# Mutating an antibody Fv against a pyridoxamine 5'-phosphate oxidase domain protein

A surface rich in both acidic and basic side chains poses a chemical problem: a binder must repay the cost of stripping water from them, and a charge that suits one residue may repel its neighbor. The site here mixed arginines and carboxylates with small nonpolar patches across helices, strands and loops. It belonged to a pyridoxamine 5'-phosphate oxidase N-terminal domain-containing protein from the Terrabacteria group. Nothing here was measured; all structures and outcomes were computed.

Target sequence: MSYTFNDPAIQNFLADGTRTGHLAYTASDGRPLTVPIWFVVDGDRLAFNTGATTAKARAMQRDPRVALCVDLQEPPYGFVTVQGAVELSDDLSEVARIAAACGGRYMGADRAEEFGARNGVPGELVVWITPTKVIAQLDATA

Starting Fv: VH: QVQLQESGAELVRPGASVKLSCKASGYKNTYTPMNWVKQRPGQGLEWIGNILPADGDTNYNQKFKDKATLTVDKSSNTAYIQLSSPTSEDSAVYYCTRGKPIPDYWGQGTTLTVSA VL: DIQLTQSPALMSASPGEKVTMTCSASSSIDFVYWYQQKPRSSPKPWIYLTSFLASGVPARFSGSGSGTSYSLTISSMEAEDAATYYCQQNYLARLTFGGGTKLELK

The two are predicted to dock like this:
């Protein structure tokens, strides 16, 4: 199926519950790497935060190409993969905002401010993924 | 206000080492690569390489690996490019440009002339 | 190394004309960036991720393409659009620029 990022079915799939994202990025030697992340839908982009000295942060600062896959562990085993490019920032107000949004999503809305304060600090970055292509199969059993 | 201020025009003799500078102001981001780009008169843009100010990690275009050395002084928020054994082929405008990670803010350029 | 070949190297357009220039990659890439450069000025970001206009870029500009073939289009030429346009890519963590297309007002 041909989907865009702004399709409500895609937006809802990505935002539903506590589904983690599996971020793919490129090492400096071209090796594919992948890690789980907490993320949120932030308008027409995806957003997450990460430490500036992590392997993924350093790799993305040199090569912005990424993909994020979210899938279901039960029937219908649907998935969404968002291919895109990143923009990174150490603007503390934005780092704190996204950290709070991620904390609220994955740990409960009553903890959003706690995570914003904990992770909205120097040495943390916000990462936005601007989608360039969406690959999805919302029902992989059909 | 983000600004990249490059050093003034340089006139050098062949073989005399030269070091150009790019001072960043309006931000204190040490985790954003600083790129250097060469443009010969009437010619296109060539990426030389970049440096990550936080740890000095460099990535070079192979063409420039033996010509250019990129360094940074974090205390002054200043990036440098040193050109070894310059020849007339090195006469060009040299730009610094910040990326996140793609170039977004560009310096005004430094004209280097290597006199024959 | 991925080479970007821009065509044409030089073109002219009268006010109101549609302008299209191309950027071809030596192998498949995901997207390109475009920069506008006027004489004695540094390049300015113009189009990012193939099709998104940078801040302040007039709506008459558009970008498109995929794989090895990309283009920048001006729907109706204006005098201020006379400039050199460069495409750029960073596939495999290496930045390369096309040779540029010089667009002149005629």
């Amino acid at each position: 199926m041909s989907y865009t990022f702004n399709d409500p079915a895609i937006q809802n799939f990505l935002a539903d519950g506590t589904r983690t994202g599996h971020l793919a990025y490129t090492a400096s030697d071209g090796r594919p790497l992948t890690v789980p992340i907490w993320f949120v839908v932030d308008g027409d982009r995806l957003a997450f935060n990460t430490g500036a000295t992590t392997a993924k942060a350093r790799a993305m600062q040199r090569d912005p190409r990424v993909a994020l896959c979210v899938d279901l562990q039960e029937p219908p085993y649907g998935f969404v993969t968002v291919q895109g490019a990143v923009e990174l920032s150490d603007d503390l107000s934005e780092v704190a905002r996204i950290a709070a949004a991620c904390g609220g999503r994955y740990m409960g809305a009553d903890r959003a401010e706690e995570f914003g304060a904990r992770n909205g600090v120097p040495g943390e970055l916000v990462v936005w993924i601007t989608p360039t292509k969406v690959i999805a199969q919302l029902d992989a059993t059909a | 206000q983000v600004q990249l201020q490059e050093s003034g025009a340089e006139l050098v003799r062949p073989g005399a080492s030269v070091k150009l500078s790019c001072k960043a102001s309006g931000y204190k981001n040490t985790y954003t690569p600083m790129n250097w780009v060469k443009q010969r008169p009437g010619q296109g843009l060539e990426w030389i390489g970049n440096i990550l100010p936080a740890d000095g990690d460099t990535n070079y275009n192979q063409k420039f690996k033996d010509k250019a050395t990129l360094t940074v002084d974090k205390s002054s928020n200043t990036a440098y490019i040193q050109l070894s054994s310059p020849t007339s082929e090195d006469s060009a405008v040299y730009y610094c440009t910040r990326g996140k990670p793609i170039p977004d803010y560009w310096g005004q350029g430094t004209t280097l002339t290597v006199s024959a | 190394d991925i080479q970007l070949t821009q065509s044409p190297a030089l073109m002219s357009a009268s006010p109101g004309e549609k302008v299209t220039m191309t950027c071809s990659a030596s192998s498949s890439i995901d997207f390109v960036y475009w920069y506008q450069q006027k004489p004695r000025s540094s390049p300015k970001p113009w189009i990012y991720l193939t099709s998104f206009l940078a801040s302040g870029v007039p709506a008459r500009f558009s970008g498109s393409g995929s794989g090895t073939s990309y283009s920048l289009t001006i729907s109706s030429m204006e005098a201020e659009d006379a400039a050199t346009y460069y495409c750029q890519q960073n596939y495999l963590a290496r930045l390369t620029f096309g040779g540029g297309t010089k667009l002149e007002l005629k």

Binder residues carry the prefix HC (heavy chain) or LC (light chain), and unprefixed residues belong to the target. Numbering is sequential along each chain rather than by an antibody scheme. Each trial was made from, and compared with, the best design so far, called the template.

## Trial 1: HC Lys100Thr

Incorporating HC Lys100Thr was predicted to reduce affinity. The lysine, in CDR-H3, had rested against target Glu87, whereas the variant could not be placed reliably. A short, neutral threonine may have been a poorer neighbor for that acid. The starting design remained the template.

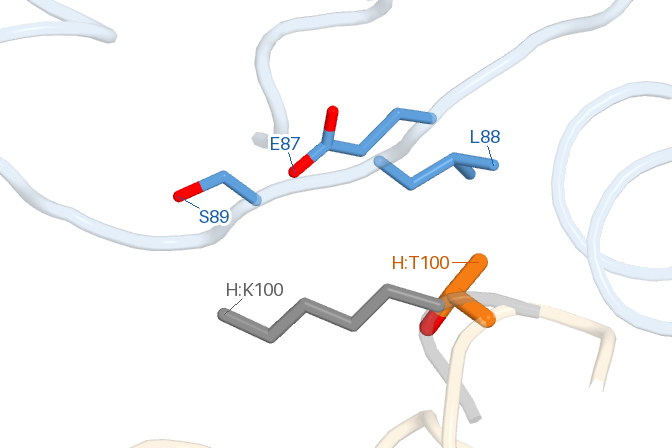
HC Lys100Thr, with the old side chain in gray, the new one in orange, and target Glu87, Leu88 and Ser89 in blue. These views use one predicted model apiece and draw its polar contacts as dashes; the text counts only contacts that most of the models share.

## Trial 2: HC Pro101Asp

For HC Pro101Asp, the predicted binding verdict was favorable. The CDR-H3 proline had lain against target Gln61 and Pro64, while the aspartate only grazed Val86.

The pose also shifted. HC Asn29 gained hydrogen bonds to the backbone of Leu88 and Asp90, plus contact with Ser89. Hydrogen bonds from HC Tyr31 to Gln61 and HC Asn50 to Arg62 disappeared, as did HC Pro33 packing against Gln61. The benefit probably came from this repositioning more than from the aspartate's own contacts. The mutation was carried forward.

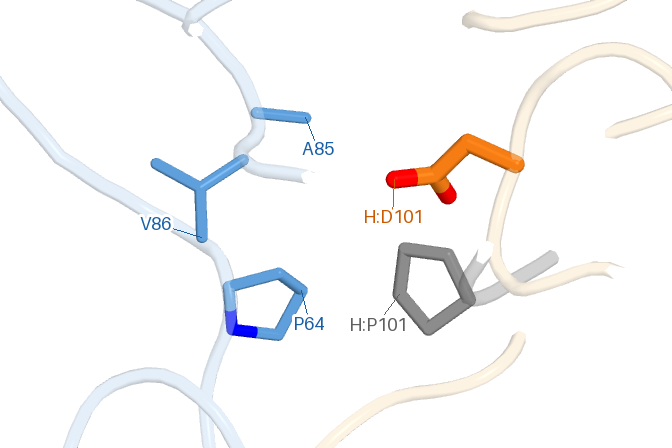
HC Pro101Asp with target Pro64, Ala85 and Val86, the old binder overlaid on the new pose.

## Trial 3: LC Leu49Met, LC Tyr91Trp and LC Ala93Asp

The modelled grip of the variant combining LC Leu49Met, LC Tyr91Trp and LC Ala93Asp loosened greatly. In CDR-L2, the leucine had covered target Ala85, Thr130 and Thr132. In CDR-L3, the tyrosine had leaned on Arg65 and the alanine had shared a main-chain hydrogen bond with Arg62. No dependable pose emerged, and no single mutation could be blamed. All were dropped.

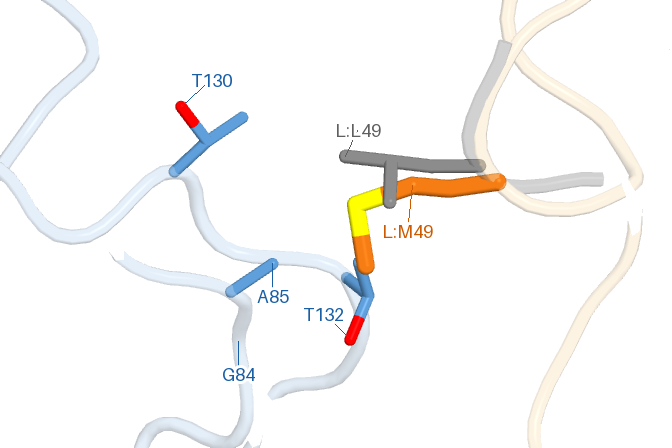
LC Leu49Met with target Gly84, Ala85, Thr130 and Thr132, the variant overlaid on the earlier pose.

## Trial 4: HC Leu52Thr

The HC Leu52Thr variant showed much poorer predicted binding. The CDR-H2 leucine had packed against Gln61 on a target helix; with threonine, the complex was uncertain. The shorter, beta-branched side chain may have failed to reproduce that fit. Leucine stayed.

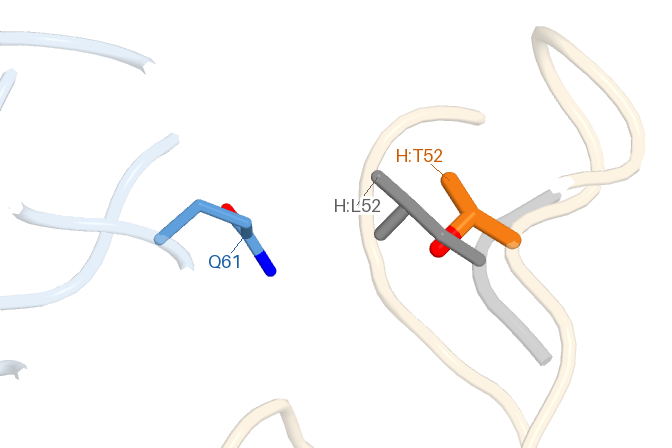
HC Leu52Thr with target Gln61, the variant overlaid on the earlier pose.

## Trial 5: HC Tyr31Trp

Incorporating HC Tyr31Trp was predicted to boost affinity. The CDR-H1 tyrosine had contacted target Leu88, Asp90 and Leu125. Tryptophan kept these partners and also reached Ala52, Ala57, Arg58 and Gln61. Its larger ring system apparently spanned the space between the leucines and the helix, covering more nonpolar surface. This variant became the template.

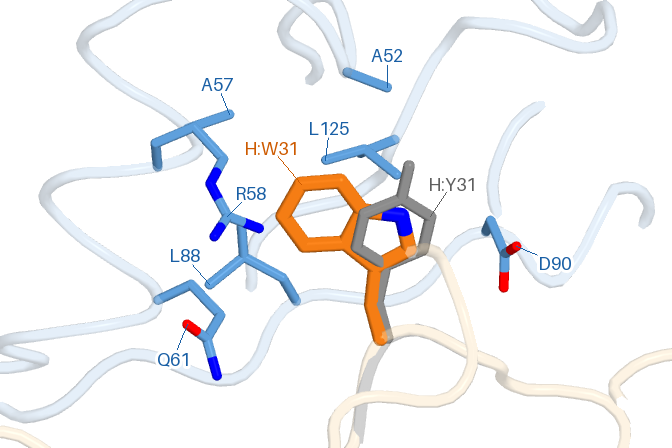
HC Tyr31Trp with target Ala52, Ala57, Arg58, Gln61, Leu88, Asp90 and Leu125.

## Trial 6: HC Asn29Arg

For HC Asn29Arg, the computed binding verdict was strongly unfavorable. The CDR-H1 asparagine had hydrogen-bonded to the backbone of target Leu88 and Asp90. Arginine instead formed salt bridges with Glu87 and Glu94, hydrogen-bonded to Ser89, and packed against Ser89 and Trp128. HC Asp101 gained a salt bridge with Arg45 and a backbone hydrogen bond to Glu87, while approaching that residue's negative charge.

These gains did not explain the result. Possibly the new ion pairs could not repay the lost backbone bonds and the cost of ordering a long side chain. The template was unchanged.

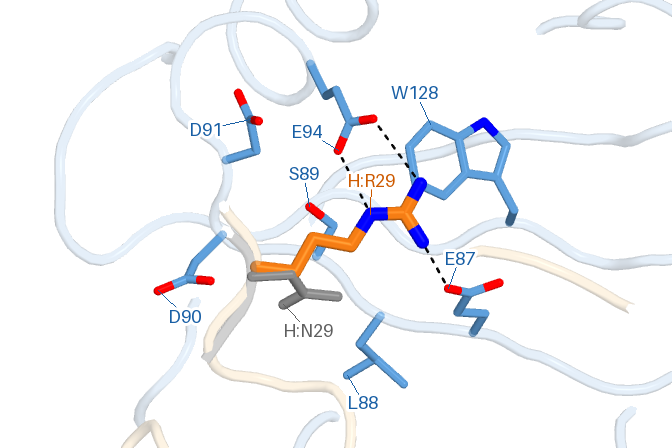
HC Asn29Arg with target Glu87, Leu88, Ser89, Asp90, Asp91, Glu94 and Trp128.

## Trial 7: HC Asn29Tyr

The predicted grip of the HC Asn29Tyr variant loosened sharply. No trustworthy arrangement replaced the asparagine's bonds to the target backbone at Leu88 and Asp90. Together with the arginine result, this suggested that the position suited a compact polar group. The mutation was discarded.

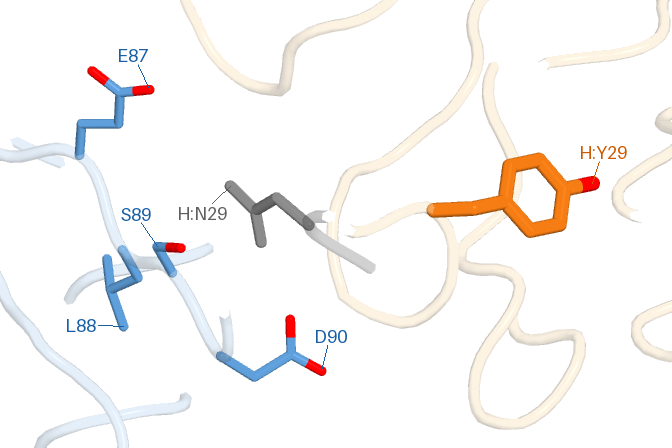
HC Asn29Tyr with target Glu87, Leu88, Ser89 and Asp90, the variant overlaid on the earlier pose.

## Trial 8: HC Asp55Gln

The HC Asp55Gln variant showed poorer computed binding. The CDR-H2 aspartate had formed a salt bridge with target Arg58. Neutral glutamine found no lasting partner, and HC Trp31 also lost contact with Arg58. The salt bridge may therefore have helped hold the arginine against the tryptophan. Aspartate was retained.

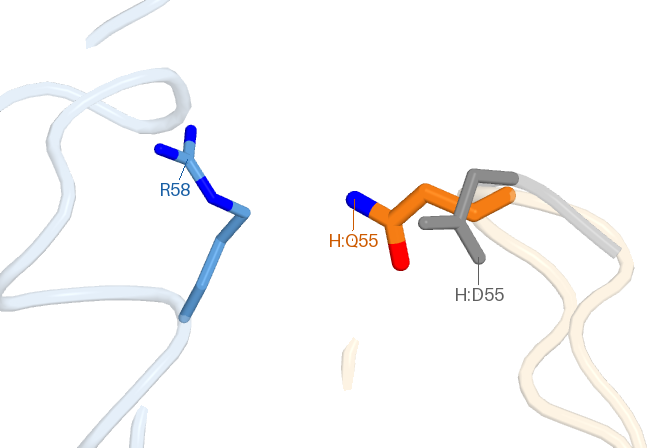
HC Asp55Gln with target Arg58.

## Trial 9: LC Asp30Asn

Incorporating LC Asp30Asn was predicted to reduce affinity greatly. The CDR-L1 aspartate had packed against target Arg65 and formed a salt bridge with it; the variant's placement was unresolved. Because asparagine is nearly the same size, the missing charge was the likeliest cause. The template kept its aspartate.

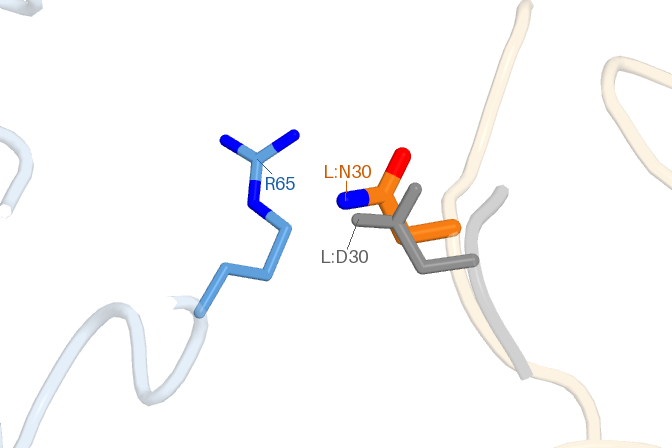
LC Asp30Asn with target Arg65.

## Trial 10: HC Leu52Ile

For HC Leu52Ile, the predicted binding verdict was highly unfavorable. Leucine had rested on target Gln61, but its isomer yielded no credible pose, so hydrophobicity alone seemed insufficient. Isoleucine and threonine both branch at the beta carbon, which may have disturbed the loop or its fit against the helix. Leucine again stayed.

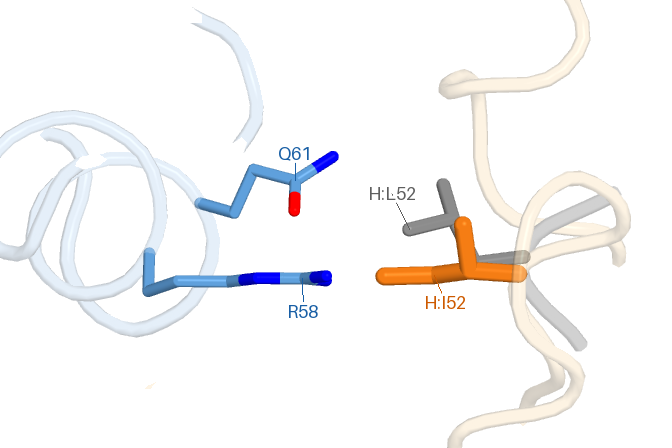
HC Leu52Ile with target Arg58 and Gln61.

## Trial 11: HC Thr30Ser, HC Asp101Lys and LC Asp30Asn

With HC Thr30Ser, HC Asp101Lys and LC Asp30Asn together, the modelled grip loosened greatly. The CDR-H1 serine preserved threonine's hydrogen bonds to target Asp90. The lysine only brushed Glu87, where aspartate had brushed Val86 and Glu87. The asparagine still touched Arg65 but lacked the salt bridge, and HC Trp31 lost contact with Ala57.

LC Asp30Asn had been very damaging alone and could have accounted for the result, leaving the other effects unknown. None was kept.

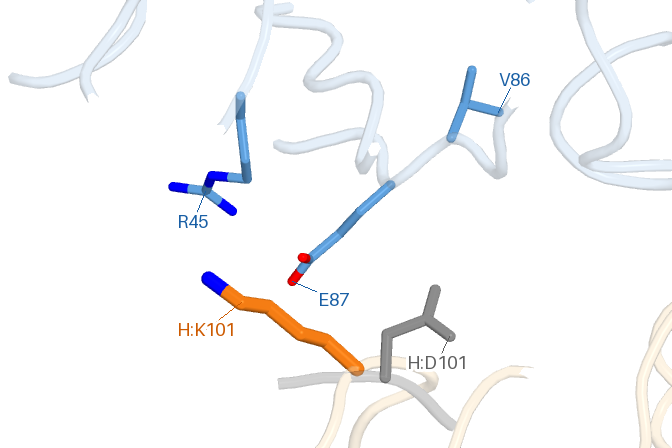
HC Asp101Lys with target Arg45, Val86 and Glu87.

## Trial 12: HC Pro33Arg

The HC Pro33Arg variant showed better predicted binding. The CDR-H1 proline had scarcely reached target Gln61, whereas arginine hydrogen-bonded to it. A long side chain with donor groups plausibly supplied a polar partner that proline could not. The mutation joined the template.

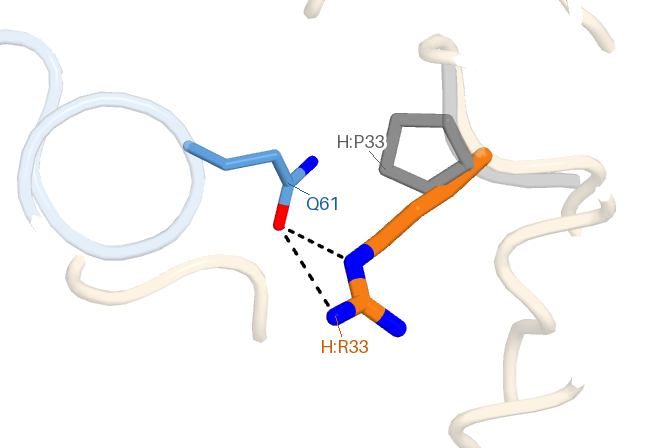
HC Pro33Arg with target Gln61.

## Trial 13: HC Asn29Ser, HC Pro53Ile and HC Asp104Leu

Incorporating HC Asn29Ser, HC Pro53Ile and HC Asp104Leu was predicted to boost affinity. Serine gave up asparagine's bond to target Leu88, kept the Ser89 contact and the bond to the Asp90 backbone, and added a further hydrogen bond to Asp90. HC positions 53 (CDR-H2) and 104 (CDR-H3) had no persistent target contact before or after.

Elsewhere, HC Asp101 gained a salt bridge with Arg45, and both it and HC Ile102 made backbone hydrogen bonds to Glu87, while HC Lys100 lost its packing there. The mutations may have resettled the loops, but none could be credited individually. All were carried forward.

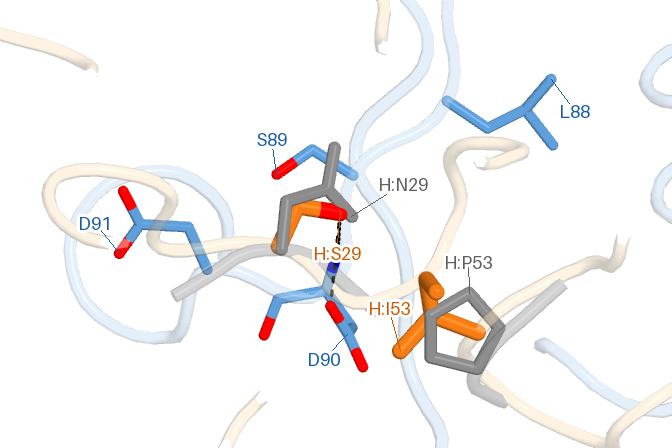
HC Asn29Ser and HC Pro53Ile with target Leu88, Ser89, Asp90 and Asp91.

## Trial 14: HC Ser29Met, HC Lys100Asn and HC Asp101Lys

For HC Ser29Met, HC Lys100Asn and HC Asp101Lys together, the computed binding verdict was strongly unfavorable. In the template, the serine had bonded to target Asp90, the lysine had skimmed Glu87, and the aspartate had paired with Arg45. The variant could not be positioned with confidence. Losing the hydroxyl and reversing the charge beside Arg45 were plausible but inseparable causes. The template stood.

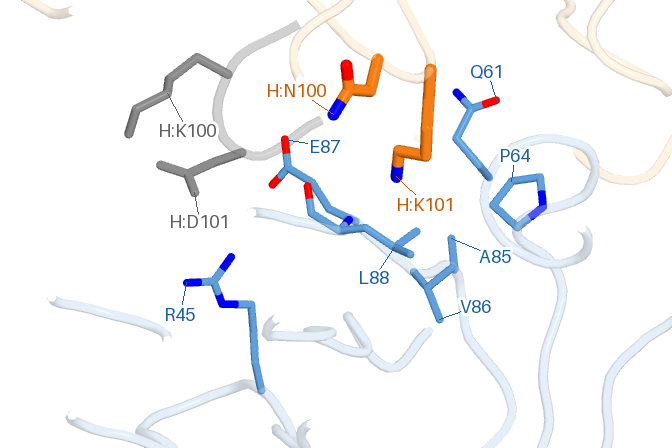
HC Asp101Lys and HC Lys100Asn with target residues including Arg45, Val86 and Glu87, the variant overlaid on the earlier pose.

## Trial 15: HC Asp101Glu, LC Leu49Arg and LC Leu92Asp

The predicted grip of the variant carrying HC Asp101Glu, LC Leu49Arg and LC Leu92Asp loosened severely. HC Asp101 had paired with target Arg45, LC Leu49 had covered Ala85, Thr130 and Thr132, and LC Leu92 in CDR-L3 had lain against Arg62 and Asp63. No reliable complex emerged. Either lengthening the acid or replacing nonpolar packing with charges could have been responsible. None was adopted.

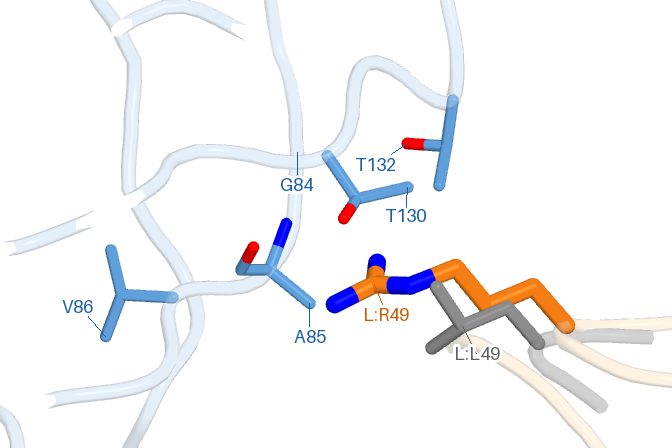
LC Leu49Arg with target Gly84, Ala85, Val86, Thr130 and Thr132, the variant overlaid on the earlier pose.

## The resulting design

The best design came from trial 13 and was predicted to bind far better than the start, with a confidently modelled interface. It carried HC Asn29Ser, HC Tyr31Trp, HC Pro33Arg, HC Pro53Ile, HC Pro101Asp and HC Asp104Leu.

Final Fv: VH: QVQLQESGAELVRPGASVKLSCKASGYKSTWTRMNWVKQRPGQGLEWIGNILIADGDTNYNQKFKDKATLTVDKSSNTAYIQLSSPTSEDSAVYYCTRGKDIPLYWGQGTTLTVSA VL: DIQLTQSPALMSASPGEKVTMTCSASSSIDFVYWYQQKPRSSPKPWIYLTSFLASGVPARFSGSGSGTSYSLTISSMEAEDAATYYCQQNYLARLTFGGGTKLELK

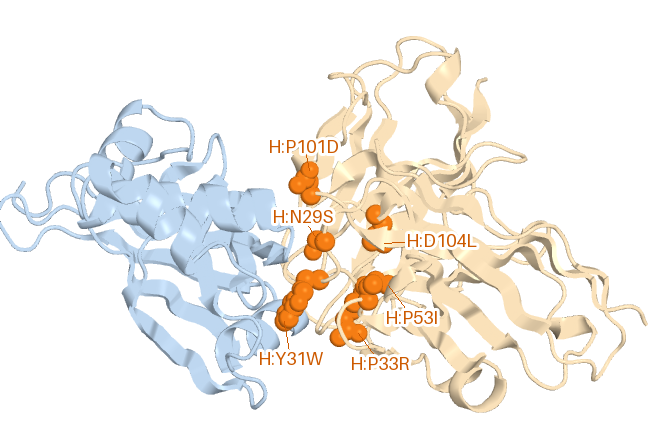
The final complex, with the target in pale blue, the binder in pale orange, and side chains that differ from the start as orange spheres.

## What the target asked of a binder

The predictions favored acids facing the target's arginines: LC Asp30 at Arg65, HC Asp55 at Arg58 and, on less direct evidence, HC Asp101 at Arg45. They also favored a broad aromatic at HC 31 between the helix and Leu88, a long hydrogen-bond donor at HC 33 and leucine at HC 52 beside Gln61, and a small polar residue at HC 29 bonding to the Asp90 backbone. HC Thr30 also bonded to Asp90, while LC Phe31, LC Leu49, LC Phe52 and LC Tyr91 supplied nonpolar packing on the strands, though none of these was tested alone.

The predictions argued against bulk at HC 29, beta-branching at HC 52, threonine at HC 100, and neutralizing HC Asp55 or LC Asp30. They favored preserving close fit and backbone hydrogen bonds over simply adding salt bridges.